# Reshaping a minibinder against RsfS

The target was the ribosomal silencing factor RsfS from Planctomycetota.

Target sequence: MIPEKEKKKAENFAVEMARLISDRHFSDVVVLDLCGQNPAVEYLVIATGTSDRQTRSVAEELVKEAKHTGFEAFGKAGCEQGRWILLDFVDVVVHLFESEFREYYDLELLWGDAKQIQWQEN

Starting minibinder: RIERRIEALELYVDLMIELIEERVEKLEEADDEEAELILRVIEQRIEMLENEVERFVERMEELAQ

In silico complex, binder last:
Amino acid sequence: MIPEKEKKKAENFAVEMARLISDRHFSDVVVLDLCGQNPAVEYLVIATGTSDRQTRSVAEELVKEAKHTGFEAFGKAGCEQGRWILLDFVDVVVHLFESEFREYYDLELLWGDAKQIQWQEN
Amino acid sequence: RIERRIEALELYVDLMIELIEERVEKLEEADDEEAELILRVIEQRIEMLENEVERFVERMEELAQ
């Protein structure tokens, strides 16, 4: 079980990533709180990109920005093709999808009991 | 389009394997403390992958009804 203070830090990080991704013109940006359904991951950040080049560029930017907030990436996958990039920050995992893969690997359906976190500014 | 959903799952499995393999390679250069962290996260990712595949199959069975 992750302590409440560390869970809040992960949430704040996930929200920051979602806002940056949205600022880079990704669509359908969602933050999911898995609510303890997964013992390994607290939050998912999910977004749909428009091109493999944009997606690779933004993924690199996210990793750099995460270091400034203390969330160094454990790993990343899919960067060479840019069609589906996974960024693993341990408590937070970011999925940057091409639209076709977003549809067929529907994380919102997979984790139907997850709670969506409001990440947009008022 | 169950077939395309299976293809997406297969790609996800490939991505997770890529991530894990890269971290396993890093174990050779890691000190004891770093290696322990890497192994712990790898174990968590394997467990997560198993859970996600199981959930995915359940969701596909629901769609087939």

All structures, and whether each change helped or hurt binding, came from computation rather than experiment.

## The surfaces around target Trp84 and Trp111

The first mutant, p.Leu11Ile + p.Leu37Tyr, outperformed the starting design in silico and became the reference, the design on which further mutations were made. In binder helix 1, Ile11 kept leucine's contacts with target Trp84 and Phe101. In helix 2, position 37 went from no steady contact to grazing target Val90, while neighbouring Ile38 gained target Phe74. Better hydrophobic coverage may have helped, but neither mutation was tested alone.

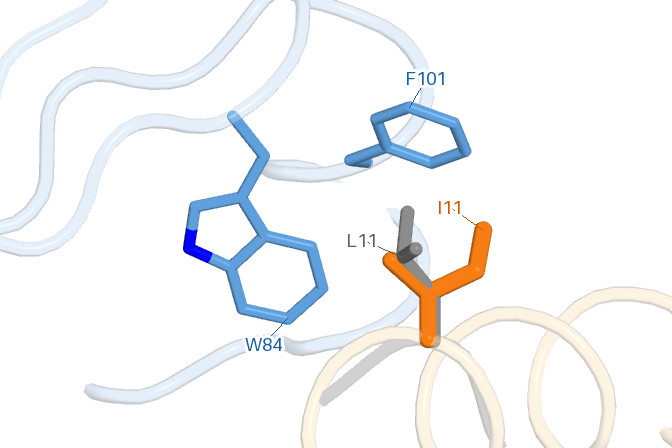
p.Leu11Ile beside target Trp84 and Phe101, with the old side chain gray, the new one orange and target residues blue. These views use one predicted model apiece and draw its polar contacts as dashes; the text follows the consensus of the predictions, so the two can differ.

Predicted binding was weaker for p.Arg5His + p.Glu52Arg. Binder Arg5 had hydrogen-bonded to the backbone of target Glu103 and Tyr104, whereas histidine lay against target Asp106 and Leu109. Binder position 52 still touched target Trp111 despite its reversed charge. Either the lost bonds or the new charge could have been responsible.

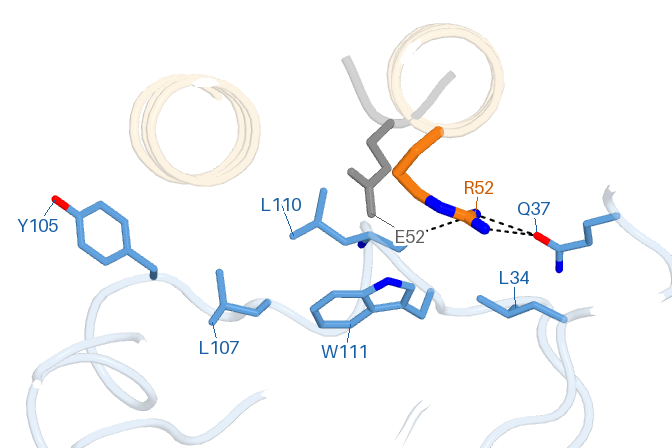
p.Glu52Arg near target Tyr105, Leu110 and Trp111.

The mutant p.Ala8Leu + p.Arg59Trp was inferior by the score. Leucine reached more of the target's hydrophobic residues than alanine had, but left target Tyr104, and binder Arg4 lost its salt bridge to target Glu100. Tryptophan simply retained arginine's contact with target Leu109. Extra bulk at binder position 8 may have displaced the start of helix 1.

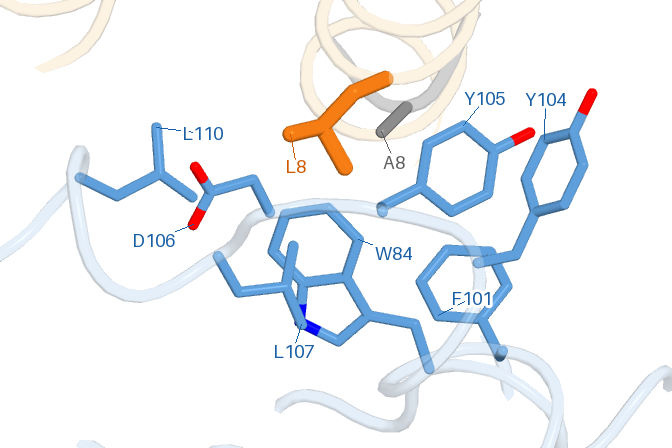
p.Ala8Leu among target Trp84, Phe101, Tyr104 and Tyr105.

With p.Tyr12Trp + p.Glu22Trp, predicted binding was far weaker. Binder Tyr12 had nestled among target Trp84, Leu86, His95 and Tyr105; the larger ring lost Tyr105, and the salt bridge to target Glu100 disappeared again. Binder position 22 only skimmed the target before and after, suggesting that the fit at position 12 mattered more.

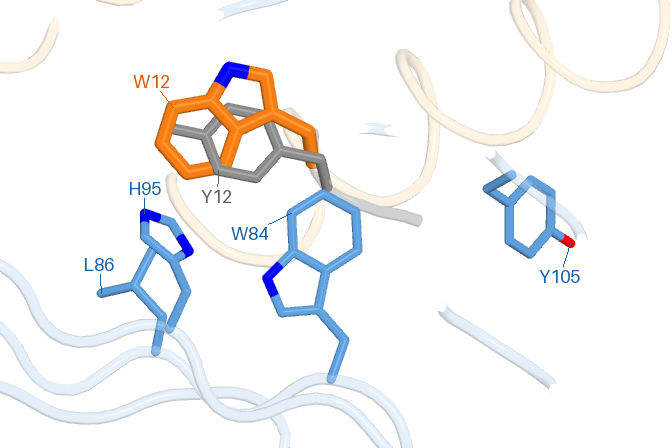
p.Tyr12Trp with target Trp84, Leu86, His95 and Tyr105.

In helix 2, p.Met48Phe + p.Glu52Lys underperformed in silico. Phenylalanine met the same target residues as methionine, Asn38 and Val41, while lysine moved from target Trp111 to Leu110 and bonded to its backbone. Polar contacts at the start of helix 1 also rearranged, leaving no single evident cause.

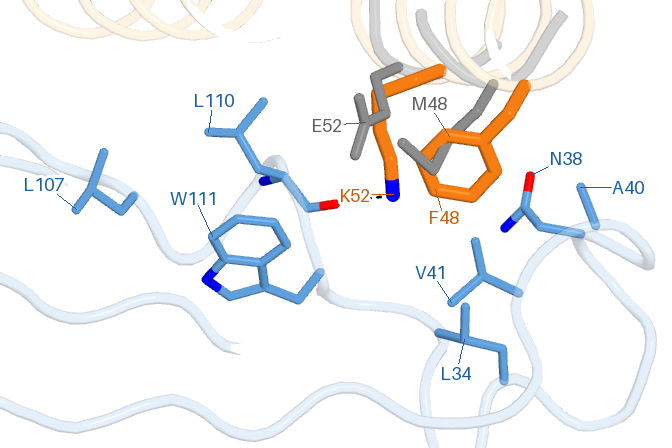
p.Met48Phe + p.Glu52Lys near target Asn38, Val41, Leu110 and Trp111.

## The edge around target Phe74 and Ala77

The pair p.Arg23Ala + p.Gln44Leu was superior by the score and became the reference. Alanine, in helix 1, gave up arginine's hydrogen bond to the backbone of target Phe74 but stayed against that residue. Leucine, in helix 2, replaced glutamine on target Ala40, plausibly a better match for a methyl group. Binder Leu15 also gained target Leu86, and binder Leu19 traded target Phe74 for Lys76 and Ala77, so helix 1 may have settled more snugly.

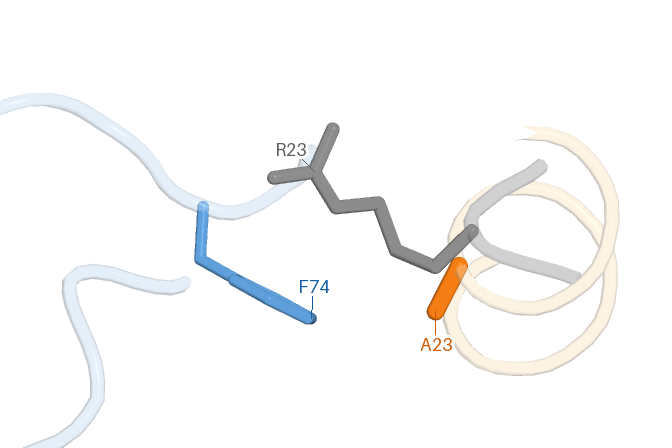
p.Arg23Ala beside target Phe74.

Predicted binding was essentially unchanged by p.Glu18Phe + p.Ile38Val, which was not kept. Phenylalanine stayed on target Ala77 without glutamate's hydrogen bond to the backbone of target Gly78, and valine preserved the contact with target Phe74. New contacts from binder Met16 and Lys26 may have offset the missing bond.

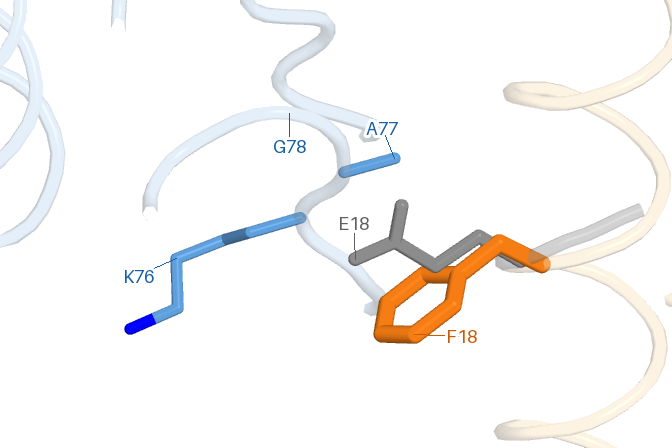
p.Glu18Phe alongside target Lys76, Ala77 and Gly78.

## The patch around target Leu110

The mutant p.Arg55Lys + p.Phe56Trp underperformed the reference in silico. Arg55, late in binder helix 2, had hydrogen-bonded to target Gln37, rested on target Leu110 and Trp111, and paired with target Asp113. Lysine merely brushed Gln37, perhaps because it lacks arginine's reach and broad guanidinium group. At binder position 56, tryptophan exchanged target Tyr105 for Leu109.

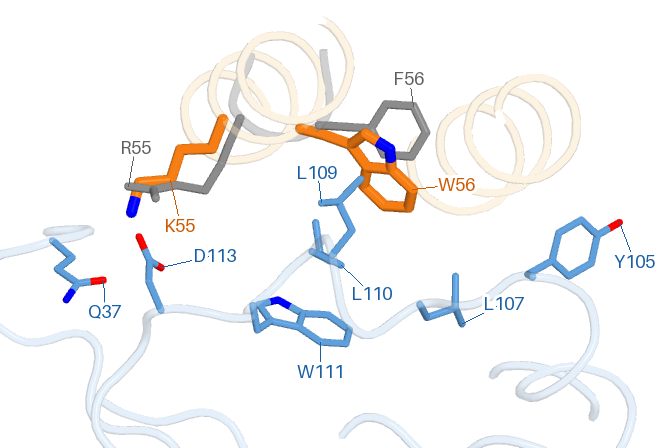
p.Arg55Lys + p.Phe56Trp with target Gln37, Tyr105, Leu110, Trp111 and Asp113.

For p.Glu22His + p.Arg59Trp, predicted binding was weaker. Binder position 22 remained peripheral, but Trp59 lost arginine's hydrogen bonds to the backbone of target Leu109 and Leu110, lying instead against target Asp106, Leu107 and Leu110. Both mutants carrying this tryptophan fell behind, suggesting that a bulky ring fitted poorly there.

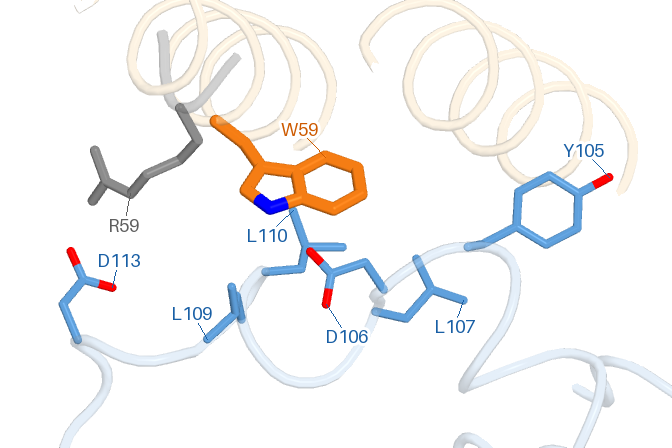
p.Arg59Trp near target Asp106, Leu107, Leu109 and Leu110.

## Helix 1 across the target's strands

By the score, p.Leu19Ala + p.Glu52Asp was far inferior. Binder Leu19 had spanned target Gly75, Lys76, Ala77, Leu86 and Asp88, of which alanine reached only Gly75. Aspartate lost glutamate's hydrogen bond to target Tyr105 and its contact with target Trp111. Both replacements were probably too short.

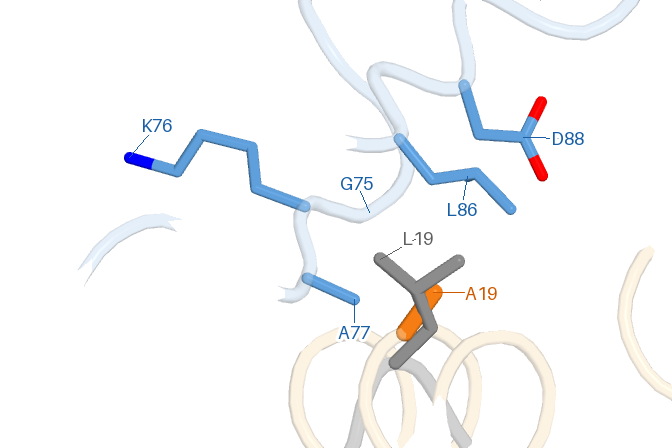
p.Leu19Ala over target Gly75, Lys76, Ala77, Leu86 and Asp88.

The combination p.Ile11Leu + p.Leu15Gln underperformed by a wide margin in silico. Restoring binder Leu11 changed none of that position's partners. Glutamine, however, lost target Leu86 and placed a polar amide against target Ala77 and Trp84. Shielding an amide from water is costly without hydrogen bonds, making this the likelier cause.

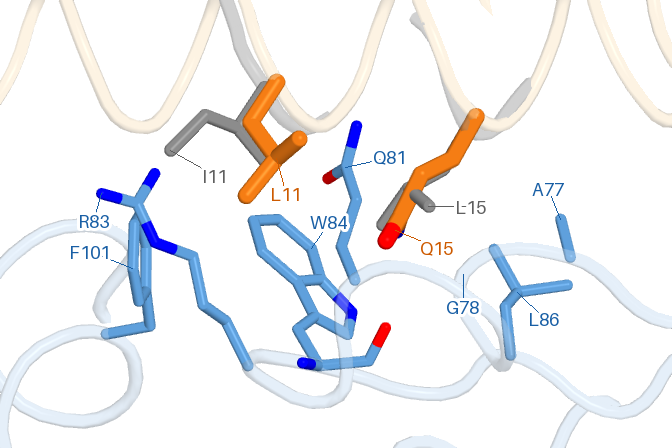
p.Ile11Leu + p.Leu15Gln with target Ala77, Trp84, Leu86 and Phe101.

Much weaker binding was predicted for p.Ala8Met + p.Leu15Val. Methionine added target Trp84 to alanine's partners, but the shorter valine lost that same ring, and binder Tyr12 parted from target His95 and Tyr105. Both replacements were hydrophobic, so shape apparently mattered as well as polarity.

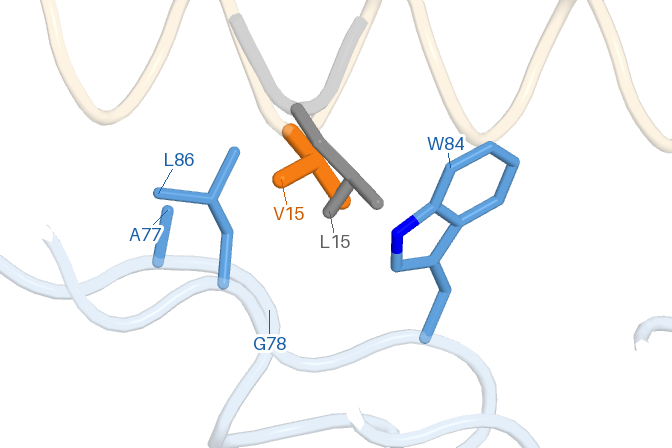
p.Leu15Val beside target Ala77, Trp84 and Leu86.

## The rim and centre of the interface

Predicted binding was stronger with p.Arg1Gln + p.Arg59Lys, which became the reference. At the binder's N-terminus, glutamine made only glancing contact, as arginine had. Lysine stayed on target Leu110 but dropped arginine's backbone hydrogen bonds and its contact with target Leu109. The contacts did not explain the gain.

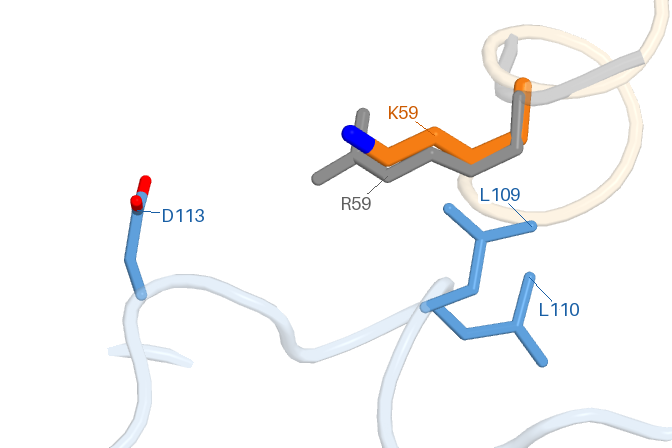
p.Arg59Lys near target Leu109, Leu110 and Asp113.

The mutant p.Arg45Gln + p.Phe56Ile proved far inferior by the score. Arg45, midway along binder helix 2, had formed a salt bridge with target Asp88 and bonded to the backbone of target Ala40 and Val90. Neutral glutamine offered only a hydrogen bond to Asp88. Isoleucine lost phenylalanine's contact with target Tyr105, which may have added to the cost.

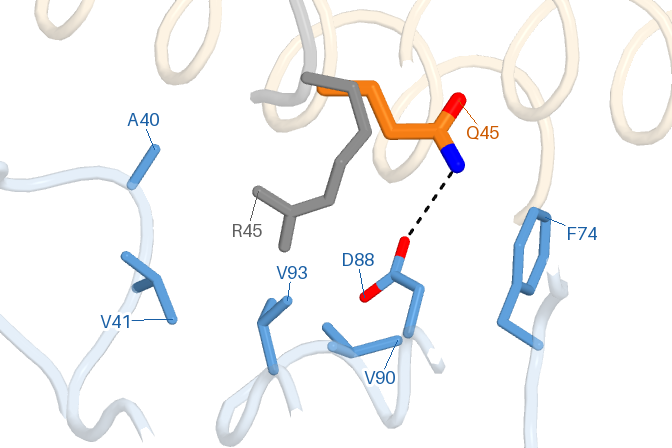
p.Arg45Gln among target Ala40, Asp88 and Val90.

In silico, p.Arg5Met + p.Leu15Gly greatly underperformed. Methionine shifted binder position 5 from target Tyr104 to Leu109. Glycine, having no side chain, abandoned target Trp84 and Leu86 and scarcely reached Ala77, probably leaving a cavity. Every replacement of binder Leu15 had accompanied a large predicted loss, although none was tested alone.

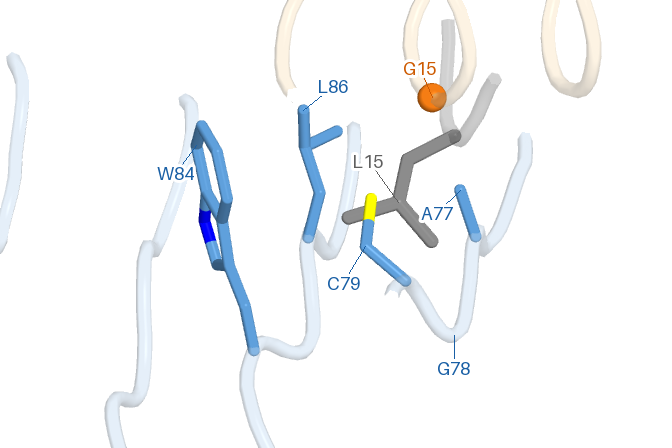
p.Leu15Gly opposite target Ala77, Trp84 and Leu86.

The pair p.Glu22Arg + p.Arg45Lys gave far weaker predicted binding. Lysine preserved the salt bridge to target Asp88 but not the bonds to the backbone of target Ala40 and Val90, suggesting that charge alone was insufficient. Binder position 22 also lost a hydrogen bond that, in this reference, reached the backbone of target Lys76, so both mutations may have contributed.

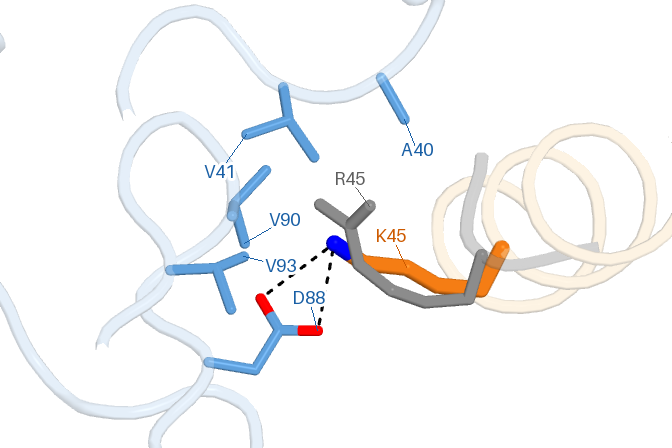
p.Arg45Lys with target Ala40, Asp88 and Val90.

## The flanks at target Phe74 and Gly78

The mutant p.Ile38Val + p.Val41Glu was inferior by the score. In binder helix 2, Val38 no longer held target Phe74 steadily, while Glu41 kept Phe74 but lost target Val90. Since Val38 had been tolerated in an earlier pairing, the carboxylate on this hydrophobic patch was the more probable liability.

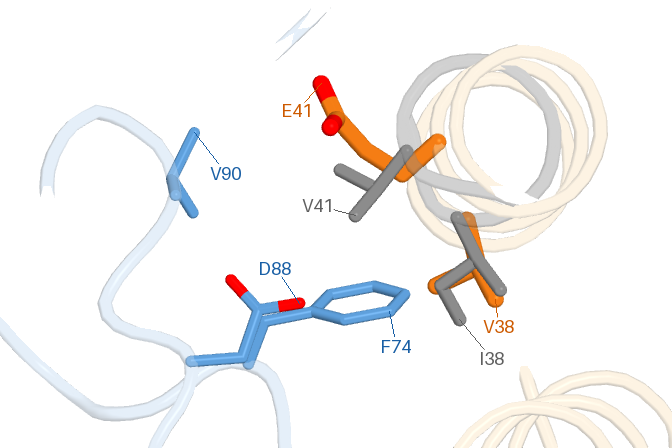
p.Ile38Val + p.Val41Glu near target Phe74, Asp88 and Val90.

In helix 1, p.Leu9Met + p.Glu18Arg underperformed in silico. Methionine lost leucine's contact with target Tyr105, as did binder Glu52 and Phe56. Arginine left target Ala77 and Gly78 for a salt bridge with target Glu80, which apparently did not compensate.

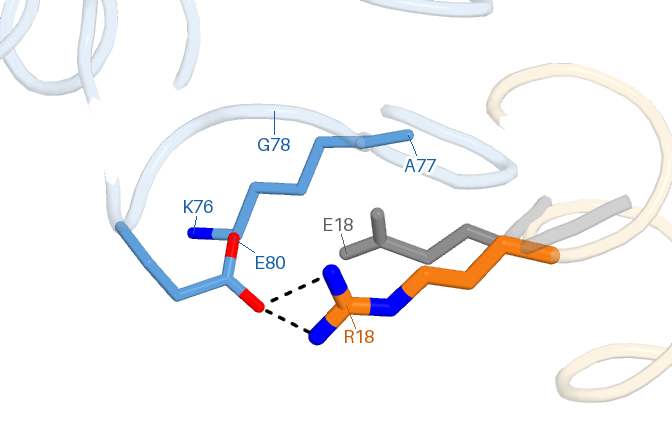
p.Glu18Arg beside target Ala77, Gly78 and Glu80.

## The whole interface

The best design carried p.Arg1Gln + p.Leu11Ile + p.Arg23Ala + p.Leu37Tyr + p.Gln44Leu + p.Arg59Lys. Its predicted binding was far stronger than the starting design's, and its interface was modelled with confidence.

Final minibinder: QIERRIEALEIYVDLMIELIEEAVEKLEEADDEEAEYILRVIELRIEMLENEVERFVEKMEELAQ

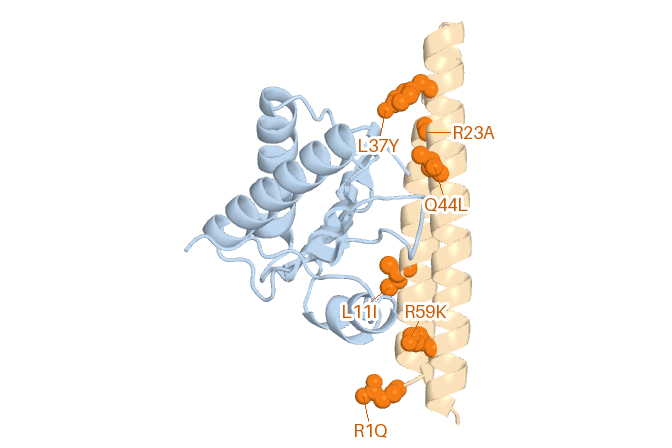
The final complex, with the target pale blue, the binder pale orange and side chains that differ from the start as orange spheres.

Because mutations came in pairs, the preferences at single positions are inferences. Along binder helix 1, the predictions favored a closely fitted hydrophobic face: small Ala8 against target Tyr104 and Tyr105, Tyr12 among the target's rings, and Leu15 and Leu19 across its strands. Along helix 2, they favored Arg45 to engage both target Asp88 and the nearby backbone, nonpolar residues at 41 and 44, and Glu52, Arg55 and Phe56 around target Tyr105, Leu110 and Trp111.

They disfavored larger side chains at binder positions 8 and 12, shorter ones at 15 and 19, polar ones at 15 and 41, and tryptophan at 59. Lysine was acceptable in place of arginine at 59, but appeared a poor substitute at 45 and 55, where arginine tied separate stretches of the target together.